# Antibody Fv variants against a phage gp6-like head-tail connector protein

The target, a phage gp6-like head-tail connector protein: MVVTLNEMKNYLRVDYDEDDALIESIIGASERLCMDVVRMDSLEEFSAVENAKISVLYAAAYLYEHREEADHRALTLTLRALLFGARKEAF

The starting Fv, numbered sequentially along each chain: VH: QVQLVQSGAEVKKPGASVKVSCKASGYTFTDVLINWVRQATGQGLEWMGWMGPEDGGTGYAQKFQGRVTMTRNTSISTAYMELSSLRSEDTAVYYCARPSPDKQYSYFHRMGVWGQGTTVTVSS VL: QSVLTQPPSVSAAPGQKVTISCSGSSSIPEDASFYWYQQLPGTAPKLLIYSDSNRPSGIPDRFSGSKSGTSATLGITGLQTGDEADYYCGTLNIRGTVSVVFGGGTKLTVL

This is the structural model for those sequences.
């Protein structure tokens, strides 16, 4: 995993456990979204990307705070900026 | 080689708008994001926003939200930044900038190639 | 008020070493990467250091960068009169909307 549950809870400043399953689900979705942005299908490969962790933190925090009203297009565009240099070319 | 060439100096009155152009060359224009940064005389750098690659999606600094519009004309490889409702504190040199071409991983704040700057003066 | 704080000025003699600090506020994540720009008088900024400690091609190794937590440091050894410039740190602020932030800049005088 690029970001652990404890790391994510610390970043969100959540000190209770009631949202643990939700936060774990959001971390997984965020890792998948970031990997899709860079066109990588291996978590091991993605974890070596320099901005991998901060991009997952950003995406997960965004989704945690905007669940029902998430603007997925805006999120994807921001992740493309954050991960631009790691994005594999589509030939 | 990779270059960004900006439009010439502008003098404007308060309340007007200004549109600065940034012509790119030496690369495929739609493959790389463009940042806009300004610098008032004797002051520091201030990020205004970016325009992403491919579909040209934009992100603006909160300070400029509602006053700035970033656009492009891909047929002439040119980006534009328009700032409306000008005030005297908008007097600055305005730069376009992009990530360095010789880096494997680029973040939009890692600005390796800069335009020469465009001086915008807002005076009554 | 400022997310990144730099000293307004530093000075040192030719041949000496100088360091320039960049202190991030609590809004900066611990994993944020720092960049440094050099701006010679009358010119556009130039990327000097990226991703905390890496030098772009053409930047001599007497320029160095380091990071501790949310603070960054630029080191310059073997000072030359041509190093007299303004130096800016920069980073991403990812809390809330993503934005680029710059420090206020540090004027280096070589005496």

All structures and binding effects here are computed predictions, not measurements.

## CDR-H2 and the target around R80

Round 1 makes the heavy-chain change D55W, which produces predicted binding equivalent to that of the starting design. Heavy-chain D55 forms a salt bridge with target R80. The tryptophan instead makes a backbone hydrogen bond to R80 and lies against target R80, F84 and R87, while heavy-chain L33 loses touch with target A81. The new packing may roughly repay what is lost. The starting design remains the incumbent, the best design so far and the base for the next round.

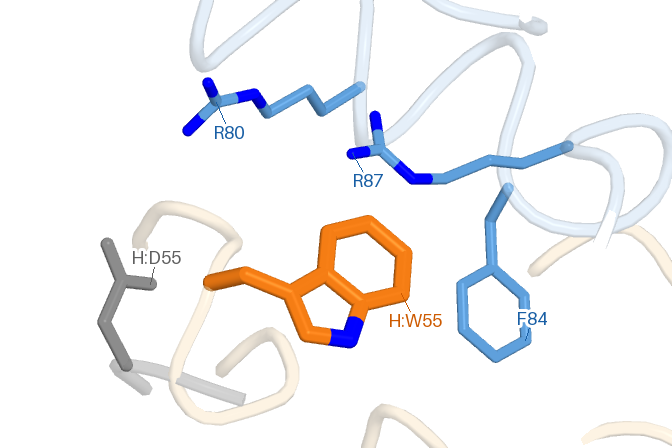
Heavy-chain D55W near target R80, F84 and R87, with the old binder laid onto the new pose, the old side chain gray, the new one orange and target residues blue. Only one of the repeated predictions is pictured each time, with dashes for its possible hydrogen bonds; only those that persist from model to model count as bonds in the text.

With heavy-chain W50M in round 2, predicted binding comes out far weaker than for the incumbent. The tryptophan covers target L77, T78 and A81 on a helix, and the variant cannot be placed reliably on the target. A flexible methionine is probably a poor substitute for the broad, rigid ring, and the change is dropped.

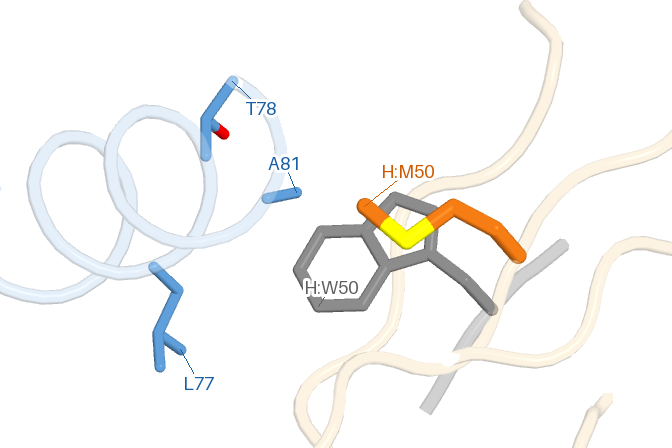
Heavy-chain W50M with target L77, T78 and A81.

## CDR-L3, CDR-H1 and CDR-H3

In round 3, light-chain L92N renders the binder much less sticky toward the target in the prediction. The leucine only grazes target N51, I54 and L82, yet the asparagine variant has no dependable pose. Such light contact does not explain so large a loss, though leucine might support CDR-L3 or help keep water from a nonpolar patch. It stays.

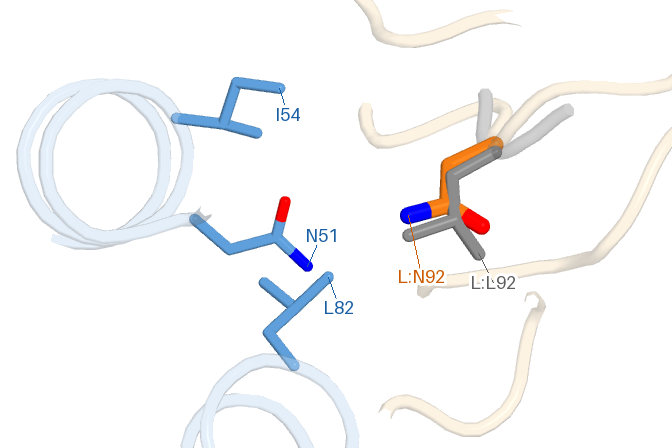
Light-chain L92N with target N51, I54 and L82.

For the heavy-chain D31Y/Y107G variant in round 4, predicted affinity improves greatly. Heavy-chain D31 only brushes target F84, whereas Y31 makes a backbone-to-backbone hydrogen bond with target R87 and rests against R87 and E89. Heavy-chain Y107 leans on target E50 and N51; the glycine sits lightly beside these and target A81, L82, L83 and G85. Heavy-chain L33 also gains contact with target G85, and heavy-chain P99 and P101 with target A86.

Removing the ring may let the target loop settle closer to the heavy chain, but this round cannot divide the credit. Both changes enter the new incumbent.

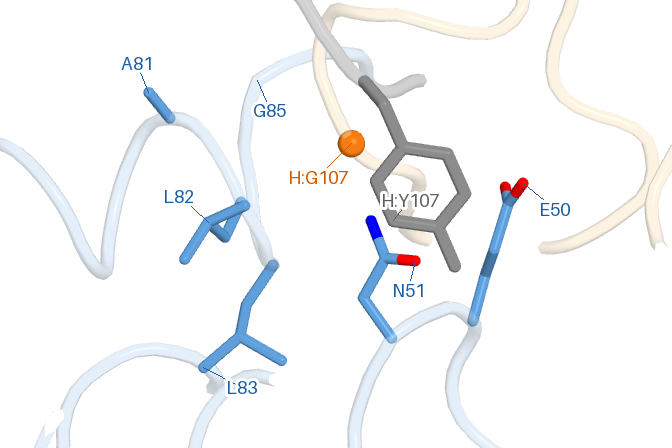
Heavy-chain Y107G with target E50, N51, A81, L82, L83 and G85.

Round 5 tries light-chain L92Y/V98Y, which produces far looser predicted binding than the incumbent. In the incumbent, light-chain L92 fits against target I54 and L82, and light-chain V98 against target Y58, T78 and L82. The variant gives no trustworthy pose. This largely nonpolar patch may lack room for one or both tyrosines, and neither is kept.

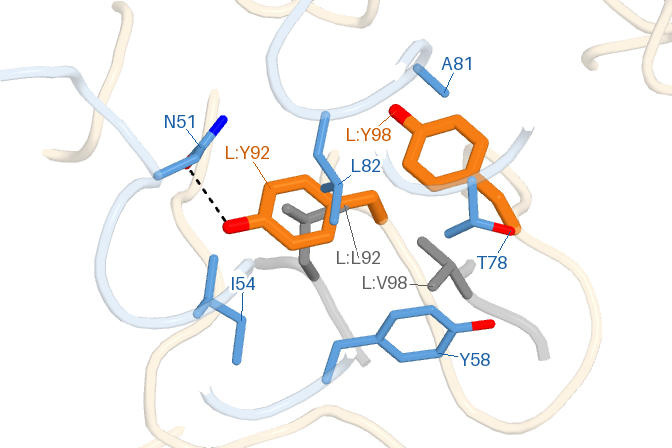
Light-chain L92Y/V98Y with target N51, I54, Y58, T78, A81 and L82.

With heavy-chain Y105N/F108L in round 6, modelled binding comes out much weaker than for the incumbent. Heavy-chain Y105 spans target V38, M40 and F84, while asparagine merely skims target G85 and A86. Leucine at heavy-chain 108 keeps the backbone hydrogen bond with target A81 but loses the ring's packing against A81 and L82. The pose shifts, heavy-chain L33 parts from target G85, and heavy-chain Y31 no longer rests on target R87. Lost aromatic packing at either changed site could be responsible, and the incumbent stands.

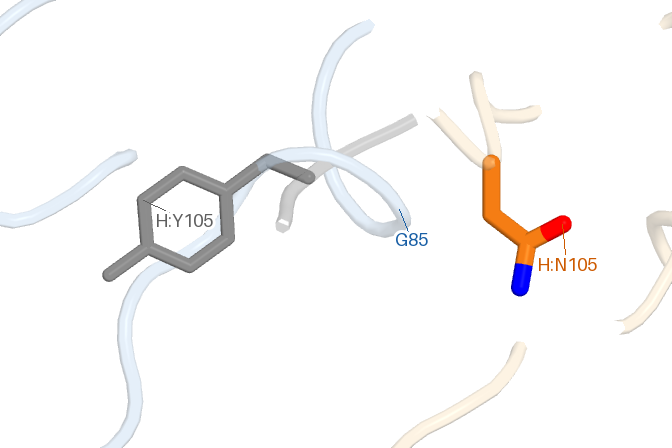
Heavy-chain Y105N near target G85, with the old binder laid onto the new pose.

In round 7, heavy-chain E54W/G107W is predicted to make the binder far less sticky. It removes the acid that pairs with target R87 and puts a large ring where glycine lies close to target E50, N51 and G85. No reliable pose emerges, so lost charge pairing and crowding are both only plausible causes. Neither change is carried forward.

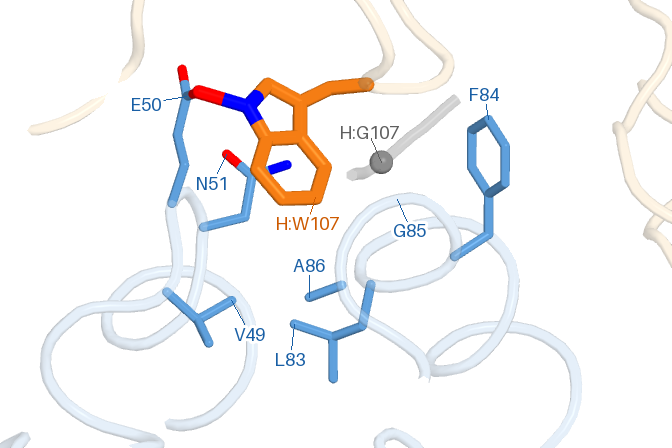
Heavy-chain G107W with target V49 to N51 and L83 to A86.

## The target around Y11, N51 and I54

For the round 8 variant, heavy-chain W50M with light-chain R95Y, computed affinity declines sharply. The methionine still touches target A81. Light-chain Y95 stays against target Y11 and removes a positive charge near target R13, but gives up the arginine's hydrogen bond to the Y11 backbone.

CDR-H3 contacts also change: heavy-chain Q104 gains target F84 and K88, and heavy-chain Y105 gains target V49, while heavy-chain P101 and S106 lose contacts with target A86, and heavy-chain F108 with target L82. Since W50M alone is damaging in round 2, the effect of R95Y is uncertain. Both are dropped.

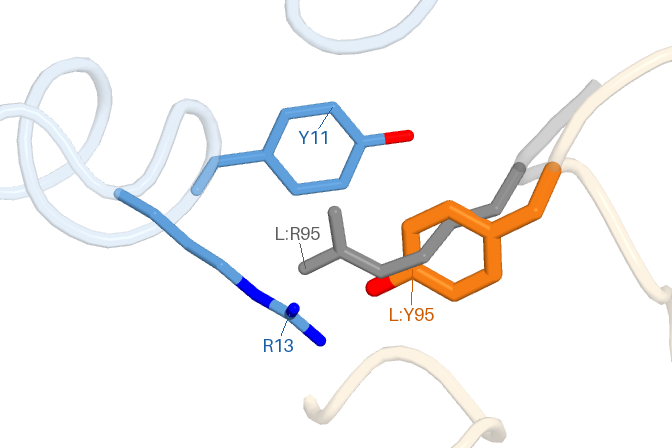
Light-chain R95Y with target Y11 and R13.

Round 9 pairs heavy-chain G107F with light-chain R95G and produces much looser predicted binding than the incumbent. Glycine removes the light-chain side chain that holds target Y11, and phenylalanine returns bulk to heavy-chain 107. The variant has no dependable pose and is set aside. Designs with tyrosine, tryptophan or phenylalanine at 107 all trail the glycine design, which suggests a tight space, although each comparison includes another change.

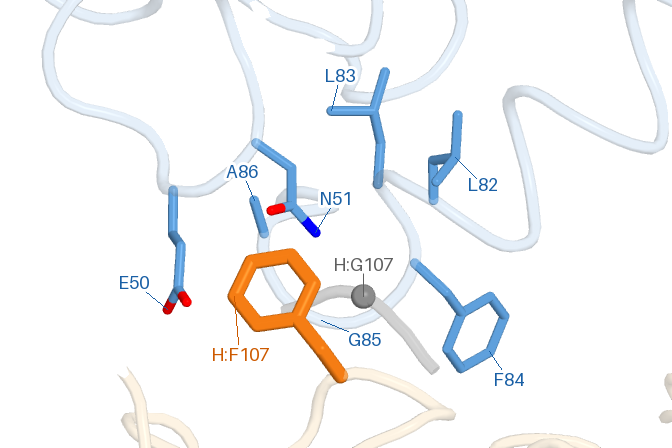
Heavy-chain G107F with target E50, N51 and L82 to A86.

With light-chain L92Q in round 10, predicted binding comes out far weaker than for the incumbent. Leucine nestles against target I54 and L82, and the glutamine variant cannot be positioned with confidence. Together with L92N, this suggests that a polar amide is unsuited to these hydrophobic neighbours. Leucine is retained.

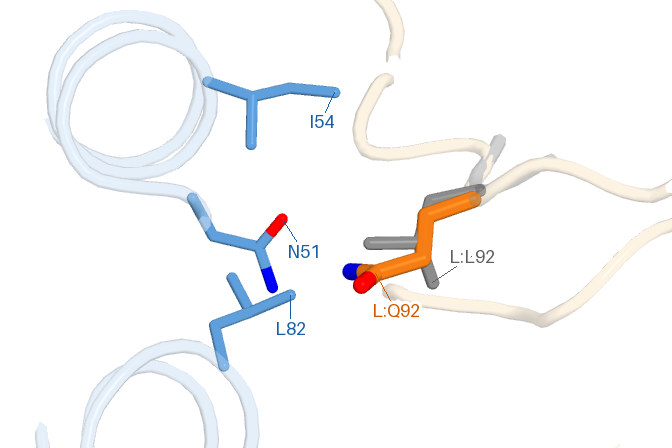
Light-chain L92Q near target N51, I54 and L82, with the variant laid onto the earlier design's pose.

In round 11, heavy-chain H109N with light-chain P29I renders the modelled binder stickier. The histidine hardly reaches target E50 and N51, whereas asparagine hydrogen-bonds to N51. Isoleucine keeps the proline's contact with target Y11 and extends to I54. Heavy-chain G107 also gains a backbone hydrogen bond to target E50, and light-chain D31 meets target L57. Better polar pairing, wider packing or both may account for the gain, and this variant becomes the incumbent.

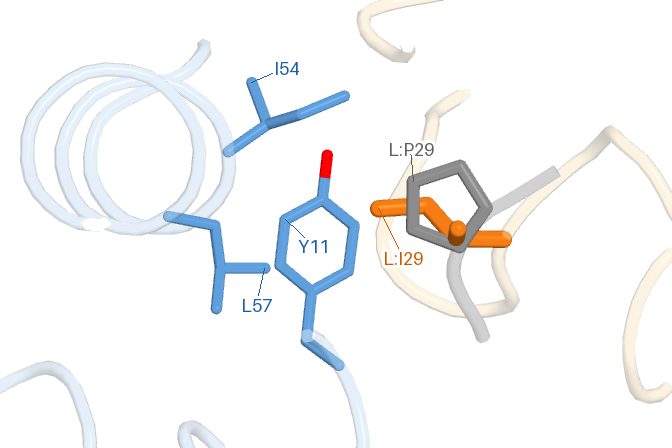
Light-chain P29I with target Y11, I54 and L57.

For the light-chain I29S variant in round 12, predicted affinity holds steady. Serine gives up the packing against target Y11 and I54 and only brushes Y11 and L57. That packing therefore seems dispensable, so the previous gain may owe more to heavy-chain N109 or to removing the proline. The incumbent keeps light-chain I29.

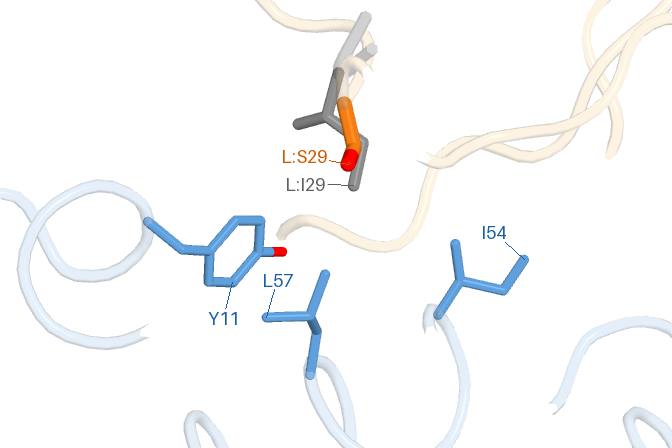
Light-chain I29S with target Y11, I54 and L57.

## The heavy chain along target R80 to E89

Round 13 makes heavy-chain F108W, which produces looser predicted binding than the incumbent. Tryptophan preserves the backbone hydrogen bond with target A81 and the packing against A81 and L82, but light-chain V98 loses its contact with target L82. The larger ring may disturb how both antibody chains share that leucine. Phenylalanine stays.

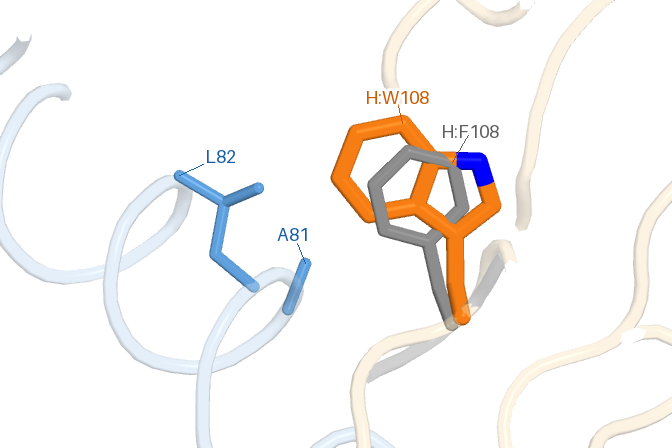
Heavy-chain F108W with target A81 and L82.

With heavy-chain V32D/F108I in round 14, computed binding comes out weaker than for the incumbent. Isoleucine retains the phenylalanine's contacts, but aspartate loses the valine's packing against target A86 and scarcely touches F84. Heavy-chain L33 trades target G85, including their backbone hydrogen bond, for F84. Heavy-chain Y31 stops packing against target R87, and heavy-chain D55 picks up target L77. A charge at heavy-chain 32 may unsettle the hold on the target loop, though the missing ring could also matter. Neither change is kept.

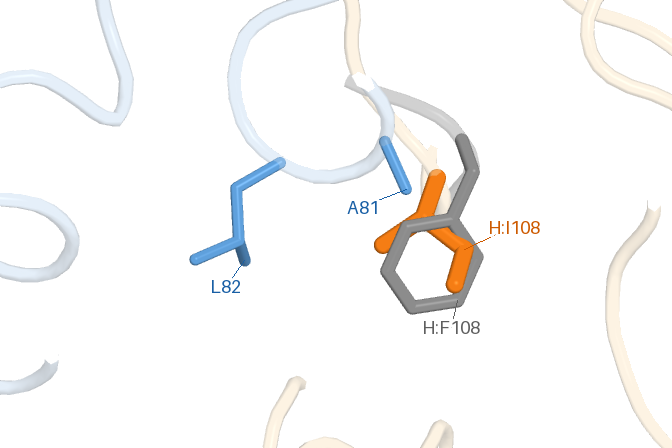
Heavy-chain F108I with target A81 and L82.

In round 15, heavy-chain G52D is predicted to render the binder stickier. Glycine has no stable contact with the target, while aspartate forms salt bridges with target R80 and R87. Heavy-chain T30 gains a backbone hydrogen bond to target R87, and heavy-chain P101 loses contact with target A86. An acid within reach of both arginines probably explains the gain, and the variant becomes the incumbent.

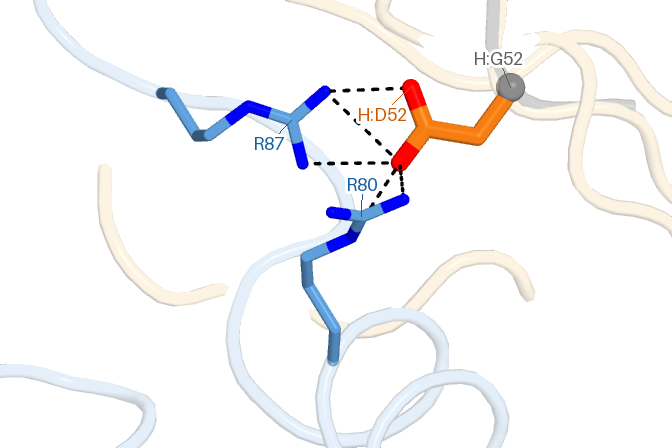
Heavy-chain G52D with target R80 and R87.

For the heavy-chain Y31N/Y105S variant in round 16, expected affinity is about unchanged. Asparagine loses the ring's packing against target R87 and E89, but keeps the backbone pairing with R87 and adds a hydrogen bond there. Serine gives up target V38, M40, V49 and the backbone bond with A86, yet still touches F84 and hydrogen-bonds to the L83 backbone. Heavy-chain P99 and R110 gain contact with target G85 and E50, respectively.

The new contacts may offset the losses. Neither tyrosine appears essential, which hints that round 6 suffers from F108L or from asparagine specifically at heavy-chain 105. The incumbent stays.

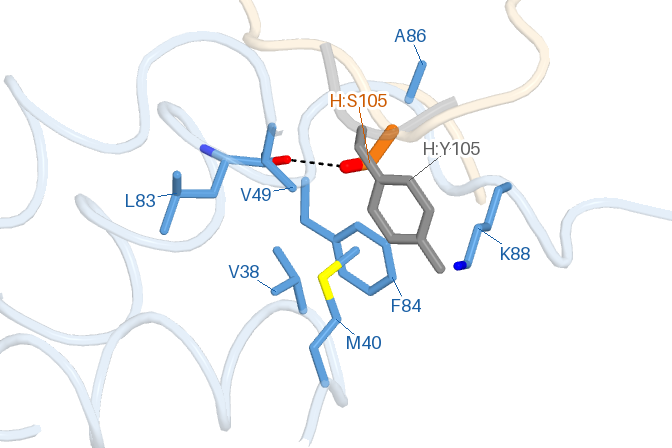
Heavy-chain Y105S with target V38, M40, V49, L83, F84, A86 and K88.

Round 17 tries heavy-chain Y31R, which produces predicted binding equivalent to the incumbent's. Arginine keeps the backbone hydrogen bond and packing with target R87 but not the contact with E89, and heavy-chain P99 gains target G85. Tyrosine, asparagine and arginine all support the same backbone bond, which may be why this position is tolerant. The change is not adopted.

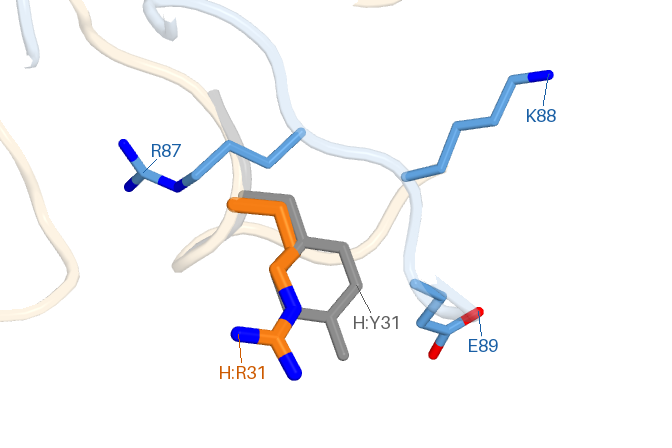
Heavy-chain Y31R with target R87, K88 and E89.

## The whole interface

The best design is the round 15 variant, carrying heavy-chain D31Y/G52D/Y107G/H109N and light-chain P29I. Its interface is modelled with confidence, and it is predicted to bind far more tightly than the starting design.

Its sequence: VH: QVQLVQSGAEVKKPGASVKVSCKASGYTFTYVLINWVRQATGQGLEWMGWMDPEDGGTGYAQKFQGRVTMTRNTSISTAYMELSSLRSEDTAVYYCARPSPDKQYSGFNRMGVWGQGTTVTVSS VL: QSVLTQPPSVSAAPGQKVTISCSGSSSIIEDASFYWYQQLPGTAPKLLIYSDSNRPSGIPDRFSGSKSGTSATLGITGLQTGDEADYYCGTLNIRGTVSVVFGGGTKLTVL

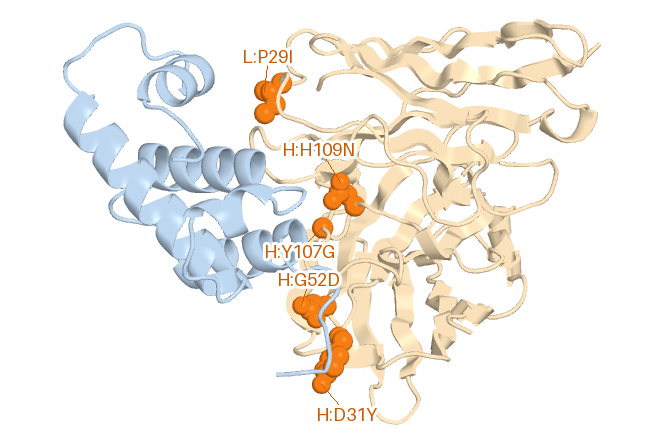
The whole final complex, with the target pale blue, the binder pale orange and side chains that differ from the start shown as orange spheres.

On the target's helical surface around I54, L77, A81 and L82, the predictions favor closely fitted hydrophobic side chains: tryptophan at heavy-chain 50, phenylalanine at heavy-chain 108 and leucine at light-chain 92. Light-chain I94 and V98 extend this patch toward target Y58.

Around that patch, they favor matched polar groups. Heavy-chain D52 joins E54 and D55 in an acidic cluster facing target R80 and R87, and heavy-chain N109 hydrogen-bonds to target N51, though its benefit is seen only alongside another change. The target loop from G85 to R87 is held by the backbones of heavy-chain 31, 33, 105 and 106, probably helped by the room that glycine leaves at heavy-chain 107. There is some freedom of side chain at heavy-chain 31, 55 and 105 and light-chain 29.

The predictions argue most directly against polar amides at light-chain 92, methionine at heavy-chain 50 and tryptophan at heavy-chain 108. On the weaker evidence of paired changes, they also disfavor aromatic rings at heavy-chain 54 and 107 or light-chain 92 and 98, aliphatic replacements at heavy-chain 108, an acid at heavy-chain 32, and the loss of light-chain R95.